User: The target is N-acylglucosamine-6-phosphate 2-epimerase from Bacillota.

Target sequence: MYITTTMVEVEALVDVGVDIIALDATSSLRPGGKTLSQFYKEIRQKFPHQKLMADCSTLEEMLIADKLGFDFIGTTLVGYTKQSKHLKIEAHDFEIIKKAVSILRHPIIAEGNISTPEKAKRVMELGVYCIVVGSAITRPQLITKTFADAILENRSE

Starting binder: MELLVKIRSLEQFKKALKHLRELKKQGIPLGVRVIVDKETKGEIPDFKSLKNGDLEIAFDPRRKQ

Advisor: Every structure and effect on binding here is a computational prediction, not a measurement.

User: Binder L3, in strand 1, packs against target I131 and V133; K41, in helix 2, has no steady contact. Describe the predicted binding consequence of L3V/K41L.

Advisor: Decline. No reliable pose emerges, so the cause is unclear.

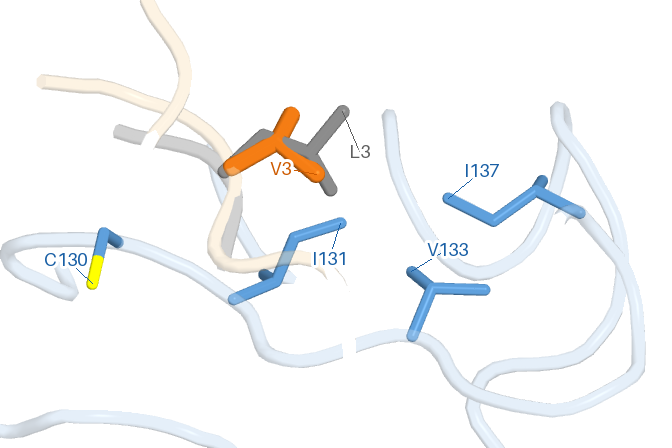
L3V near target I131 and V133, with old side chains gray, new ones orange and target residues blue. Here and below, any dashes link polar atoms that lie close in one sampled model; the description keeps to bonds found in a majority of the models.

User: Binder K51 and L55 meet target D19, F59 packs against L13 and V18, and R62 against Y2 and L77. Can I order K51M/L55A/F59Y/R62K without worrying about losing binding?

Advisor: No, predicted binding drops. M51 loses the D19 salt bridge, and Y59 loses backbone bonds to target I20 and A22. Either could matter.

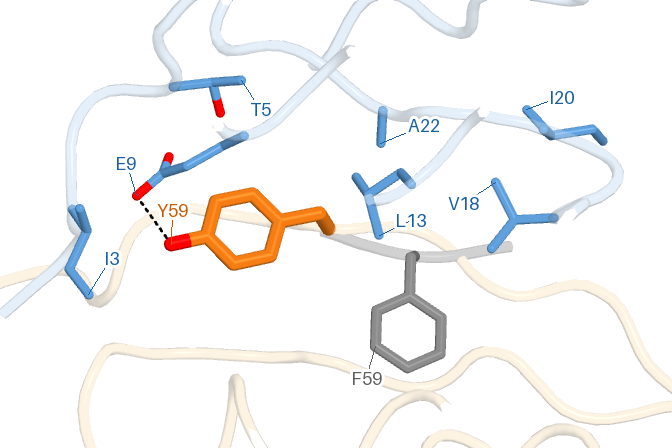
F59Y near target E9, L13 and V18.

User: Binder K6 salt-bridges target E111, F59 covers L13 and V18, and A16 and K41 lack steady contacts. Rank K6E/A16N/K41I/F59V against the baseline.

Advisor: The variant is predicted stronger and becomes the baseline. I41 packs against target E9, A12 and L13, while V59 keeps phenylalanine's contacts. The added nonpolar packing may outweigh placing E6 beside the like-charged E111.

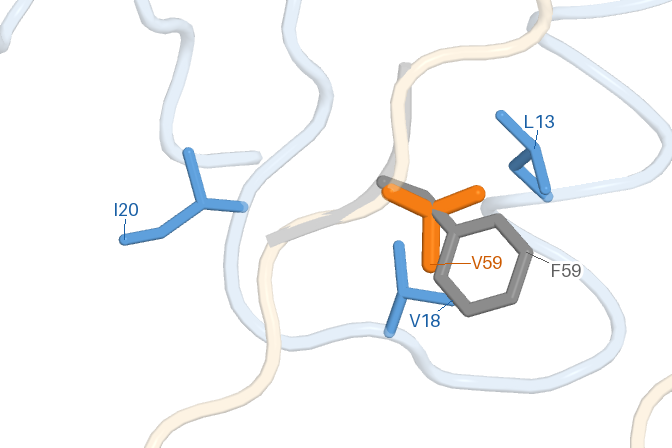
F59V near target L13, V18 and I20.

User: Binder L3 rests on target I131 and V133; R33, in strand 2, salt-bridges D55 and E111. How does L3P/R33K change affinity?

Advisor: It is predicted to fall sharply, with no trustworthy pose. Proline may disrupt strand 1, though its effect isn't isolated.

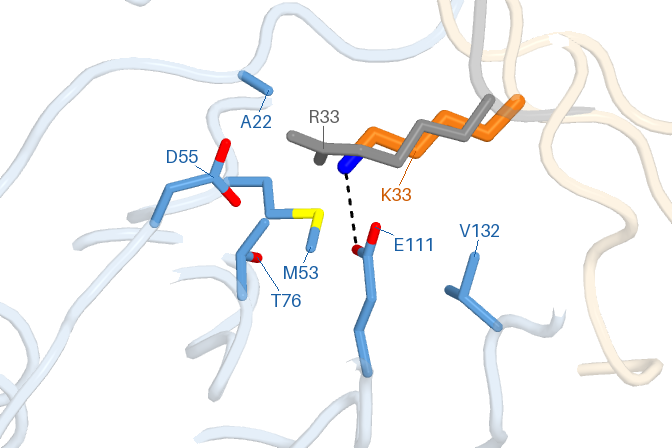
R33K near target D55 and E111.

User: Binder E2 packs against target M124 and bonds to I131's backbone; E56 grazes D19 and I20. Tell me whether E2K/E56A affects binding.

Advisor: It doesn't appear to in the prediction, so the baseline stays. The pose shifts, K2 keeps the backbone bond, and A56 packs against target I20. Neither acidic side chain seems essential.

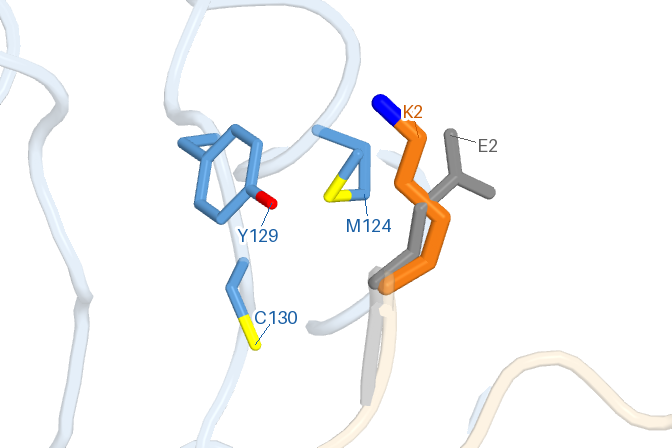
E2K near target M124, Y129 and C130.

User: Binder L4 packs against target I109, C130 and V132. Loop residues D46 and F47 meet V16, and I57 pairs with D19 and I20. A verdict on L4I/D46F/F47I/I57V?

Advisor: Decline, and a large predicted one. Without a dependable pose, contacts can't explain it.

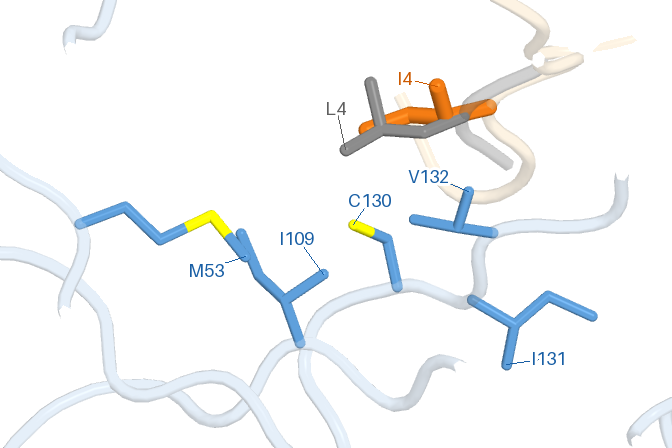
L4I near target I109, C130 and V132.

User: Binder M1 touches target I20, Y129 and C130; E2 touches M124; V59 covers L13 and V18; D60 lies near D55. Can I order M1A/E2W/V59F/D60L without losing binding?

Advisor: No, expect a steep drop. The pose shifts, and A1, F59 and L60 only graze the target. Lost packing may outweigh removing the repulsion from target D55.

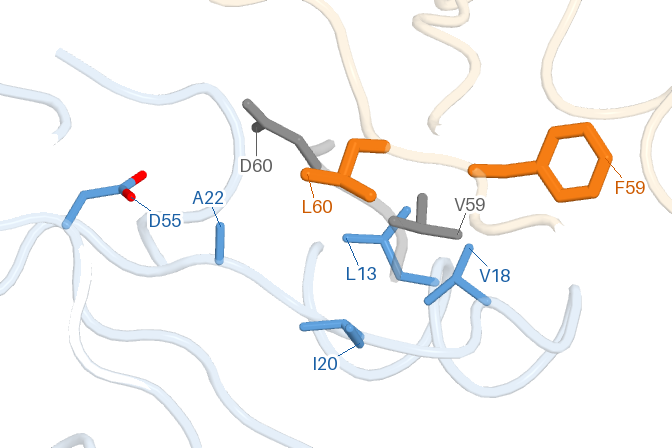
V59F/D60L near target V18, I20 and D55.

User: Binder E2 touches target M124, L4 touches I109, C130 and V132, E56 grazes I20, and T40 has no steady contact. Rank E2K/L4M/T40N/E56A against the baseline.

Advisor: The variant is modelled as stronger and becomes the baseline. M4 keeps target V132 and both backbone bonds to I131 and V133. Strand 3 slides, with binder L55 now pairing with target D19. Since E2K/E56A alone looks neutral, L4M or T40N probably contributes, perhaps only in combination.

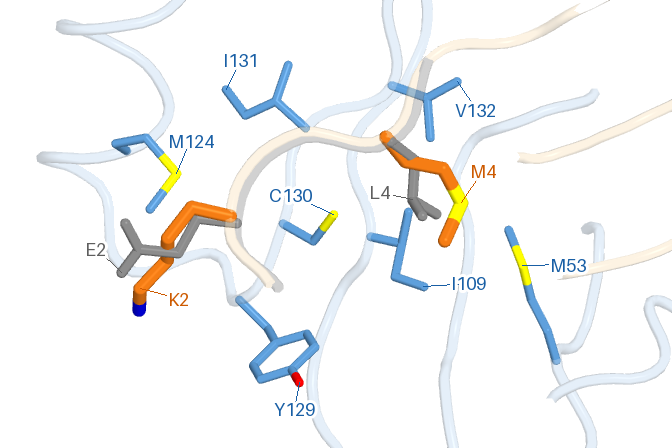
L4M/E2K near target M124, C130 and V132.

User: Binder I57 now packs against target L13 and V18, and loop residue P61 against Y2. How does I57L/P61F change affinity?

Advisor: It probably lowers it, by prediction. L57 loses target L13 and the A22 backbone bond, while F61 makes only glancing contact. Isoleucine's branched shape may suit this strand better.

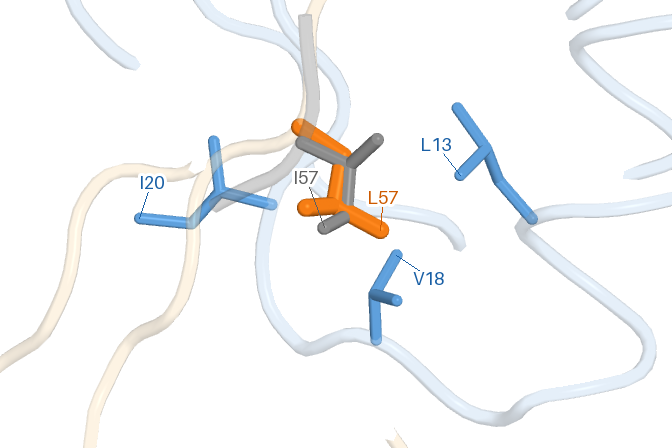
I57L near target L13, V18 and I20.

User: Binder K2 bonds to target I131's backbone, K38 salt-bridges E9, D54 touches D19, and A56 touches I20. Tell me whether K2P/K38E/D54N/A56K affects binding.

Advisor: It seems to: predicted binding weakens greatly. P2 keeps its bond, but the pose shifts and E38 leaves target E9, plausibly through charge repulsion. K56 touches target D19 instead of I20.

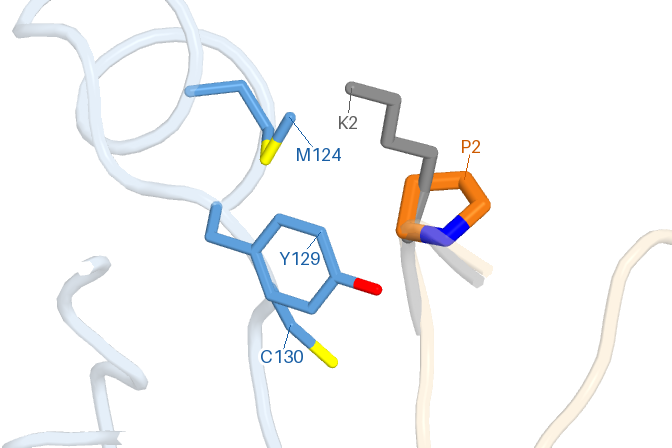
K2P near target M124, Y129 and C130.

User: Binder K2 pairs with target I131, K38 with E9, and I44 packs against V16; K48 has no steady contact. A verdict on K2R/K38F/I44M/K48F?

Advisor: Decline, predicted to be severe. In a shifted pose, R2 reaches target M124 and F48 reaches V16, but M44 lets go and F38 cannot form a salt bridge. Those losses may dominate.

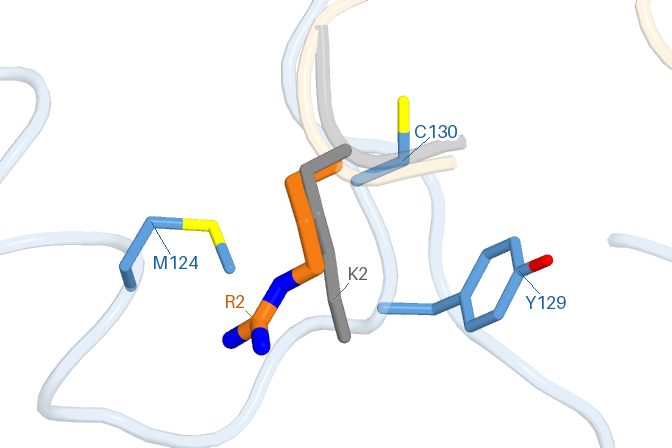
K2R near target M124, Y129 and C130.

User: Binder E6 sits near target E111. In strand 3, L55 pairs with D19 and I20, I57 covers L13 and V18, and A58 touches I3. Can I order E6Y/L55I/I57K/A58M without losing binding?

Advisor: No, a large loss is predicted. K57 salt-bridges target D55 and M58 takes over L13, but positions 55 and 57 lose their backbone bonds. Broken strand pairing is a plausible cause.

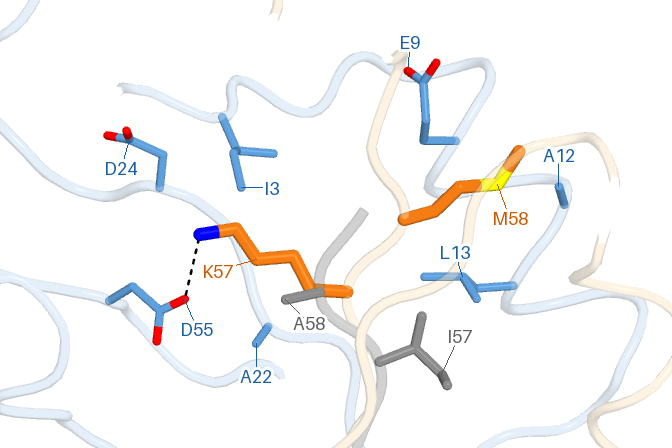
I57K/A58M near target L13, A22 and D55.

User: Binder M4 packs against target V132, and R33 salt-bridges D55. Rank M4E/R33K against the baseline.

Advisor: The baseline is predicted to bind far more strongly. The pose shifts, although E4 keeps its contacts and K33 bridges target D55 and E111. Burying a charge against V132 may be costly, but neither swap is tested alone.

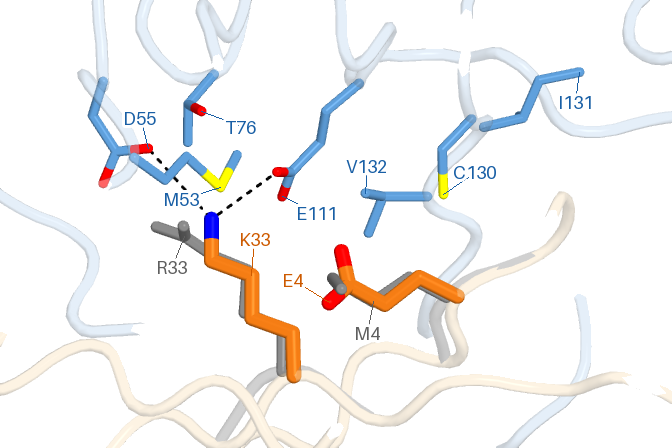
M4E/R33K near target D55, E111 and V132.

User: Binder K2 pairs with target I131, V59 packs against E9 and L13, and P61 and R62 meet Y2. How does K2Q/V59F/P61F/R62N change affinity?

Advisor: The prediction lowers it. F59 moves to target V18, F61 takes over E9 and L13, and binder L55 loses a backbone bond to target D19. The bulky rings may displace strand 3.

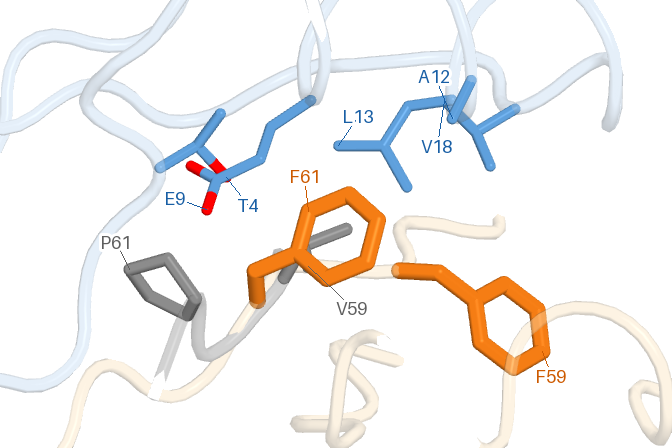
P61F/V59F near target E9, L13 and V18, with the old binder overlaid on the new pose.

User: Binder E6 neighbors target E111, and I57 covers L13 and V18. Tell me whether E6D/I57A affects binding.

Advisor: It seems to: modelled binding weakens. Both positions keep their backbone bonds, but D6 remains beside target E111 and A57 no longer reaches L13. Alanine may be too small for this nonpolar patch.

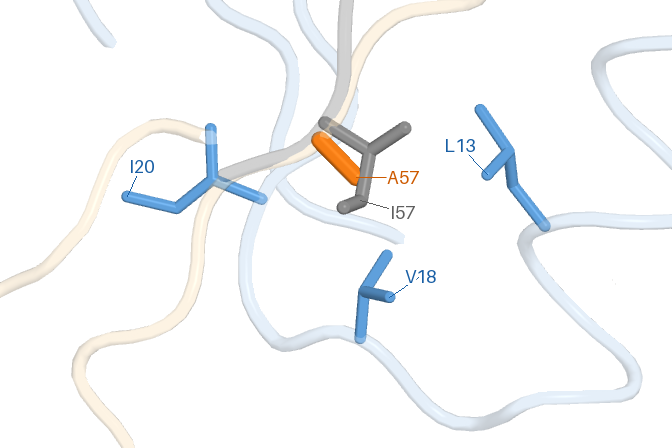
I57A near target L13, V18 and I20.

User: Binder loop residues F47 and N52 have no steady target contacts. A verdict on F47L/N52I?

Advisor: Improvement, as predicted, making this the baseline. L47 bonds to target V16's backbone and packs against V16, G17 and V18. Leucine may seat the loop better, though I52 could help indirectly without a steady contact.

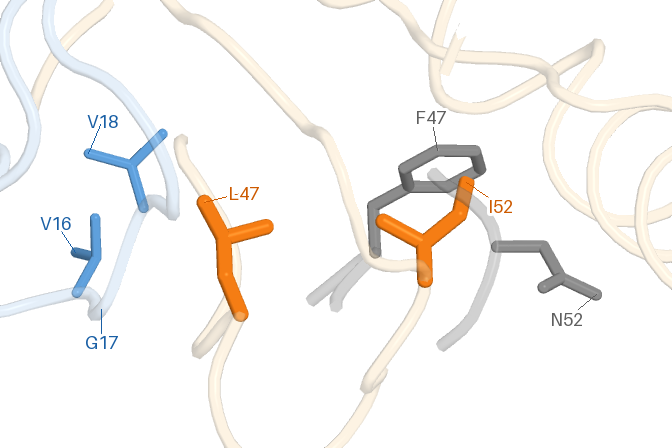
F47L/N52I near target V16, G17 and V18, with the old binder overlaid on the new pose.

User: Binder M4 packs against target C130 and V132, P45 grazes V16, K48 bonds to the D15 and V16 backbone, and A56 touches I20. Can I order M4W/P45Y/K48H/A56M without losing binding?

Advisor: No, predicted binding falls a long way. W4 adds target I20 and Y45 bonds to D15, but H48 loses lysine's hydrogen bonds and L47 leaves V16 and G17. Unseating that loop may outweigh the gains.

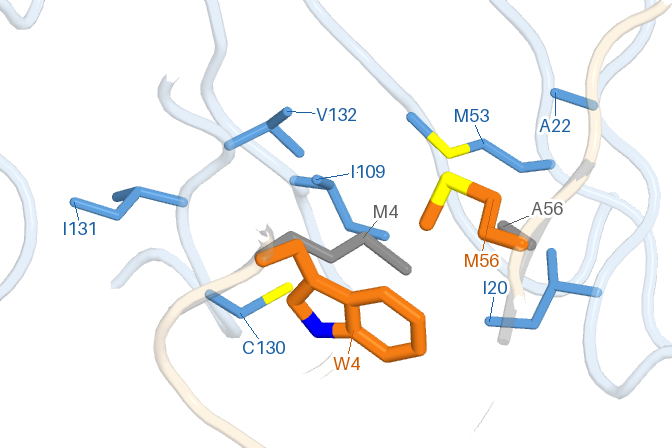
M4W/A56M near target I20, C130 and V132.

User: Which design comes out best, and what does this target want?

Advisor: The F47L/N52I baseline, with a confident interface and far stronger predicted binding than the start: MKLMVEIRSLEQFKKNLKHLRELKKQGIPLGVRVIVDKENIGEIPDLKSLKIGDLAIAVDPRRKQ

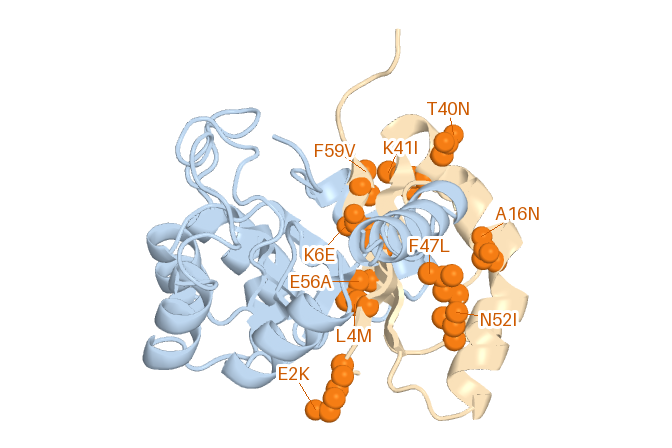
The final complex, with the target pale blue, the binder pale orange and side chains changed from the start as orange spheres.

The predictions favor two paired strands: binder positions 2, 4 and 6 along target I131 and V133, and positions 55 and 57 along D19, I20 and A22. They favor unbranched methionine or leucine at binder 4 against target V132, isoleucine at 57 against L13 and V18, and compact valine at 59. Binder L47 and K48 hold the loop against target D15 to V18, while R33 supplies positive charge for D55 and E111.

Most swaps come in groups, so the cautions are tentative. The predictions disfavor replacing binder L3, putting charge at 4 or 57, shrinking 57, crowding 59 and 61 with aromatic rings, and gaining side-chain contacts at the expense of backbone pairing.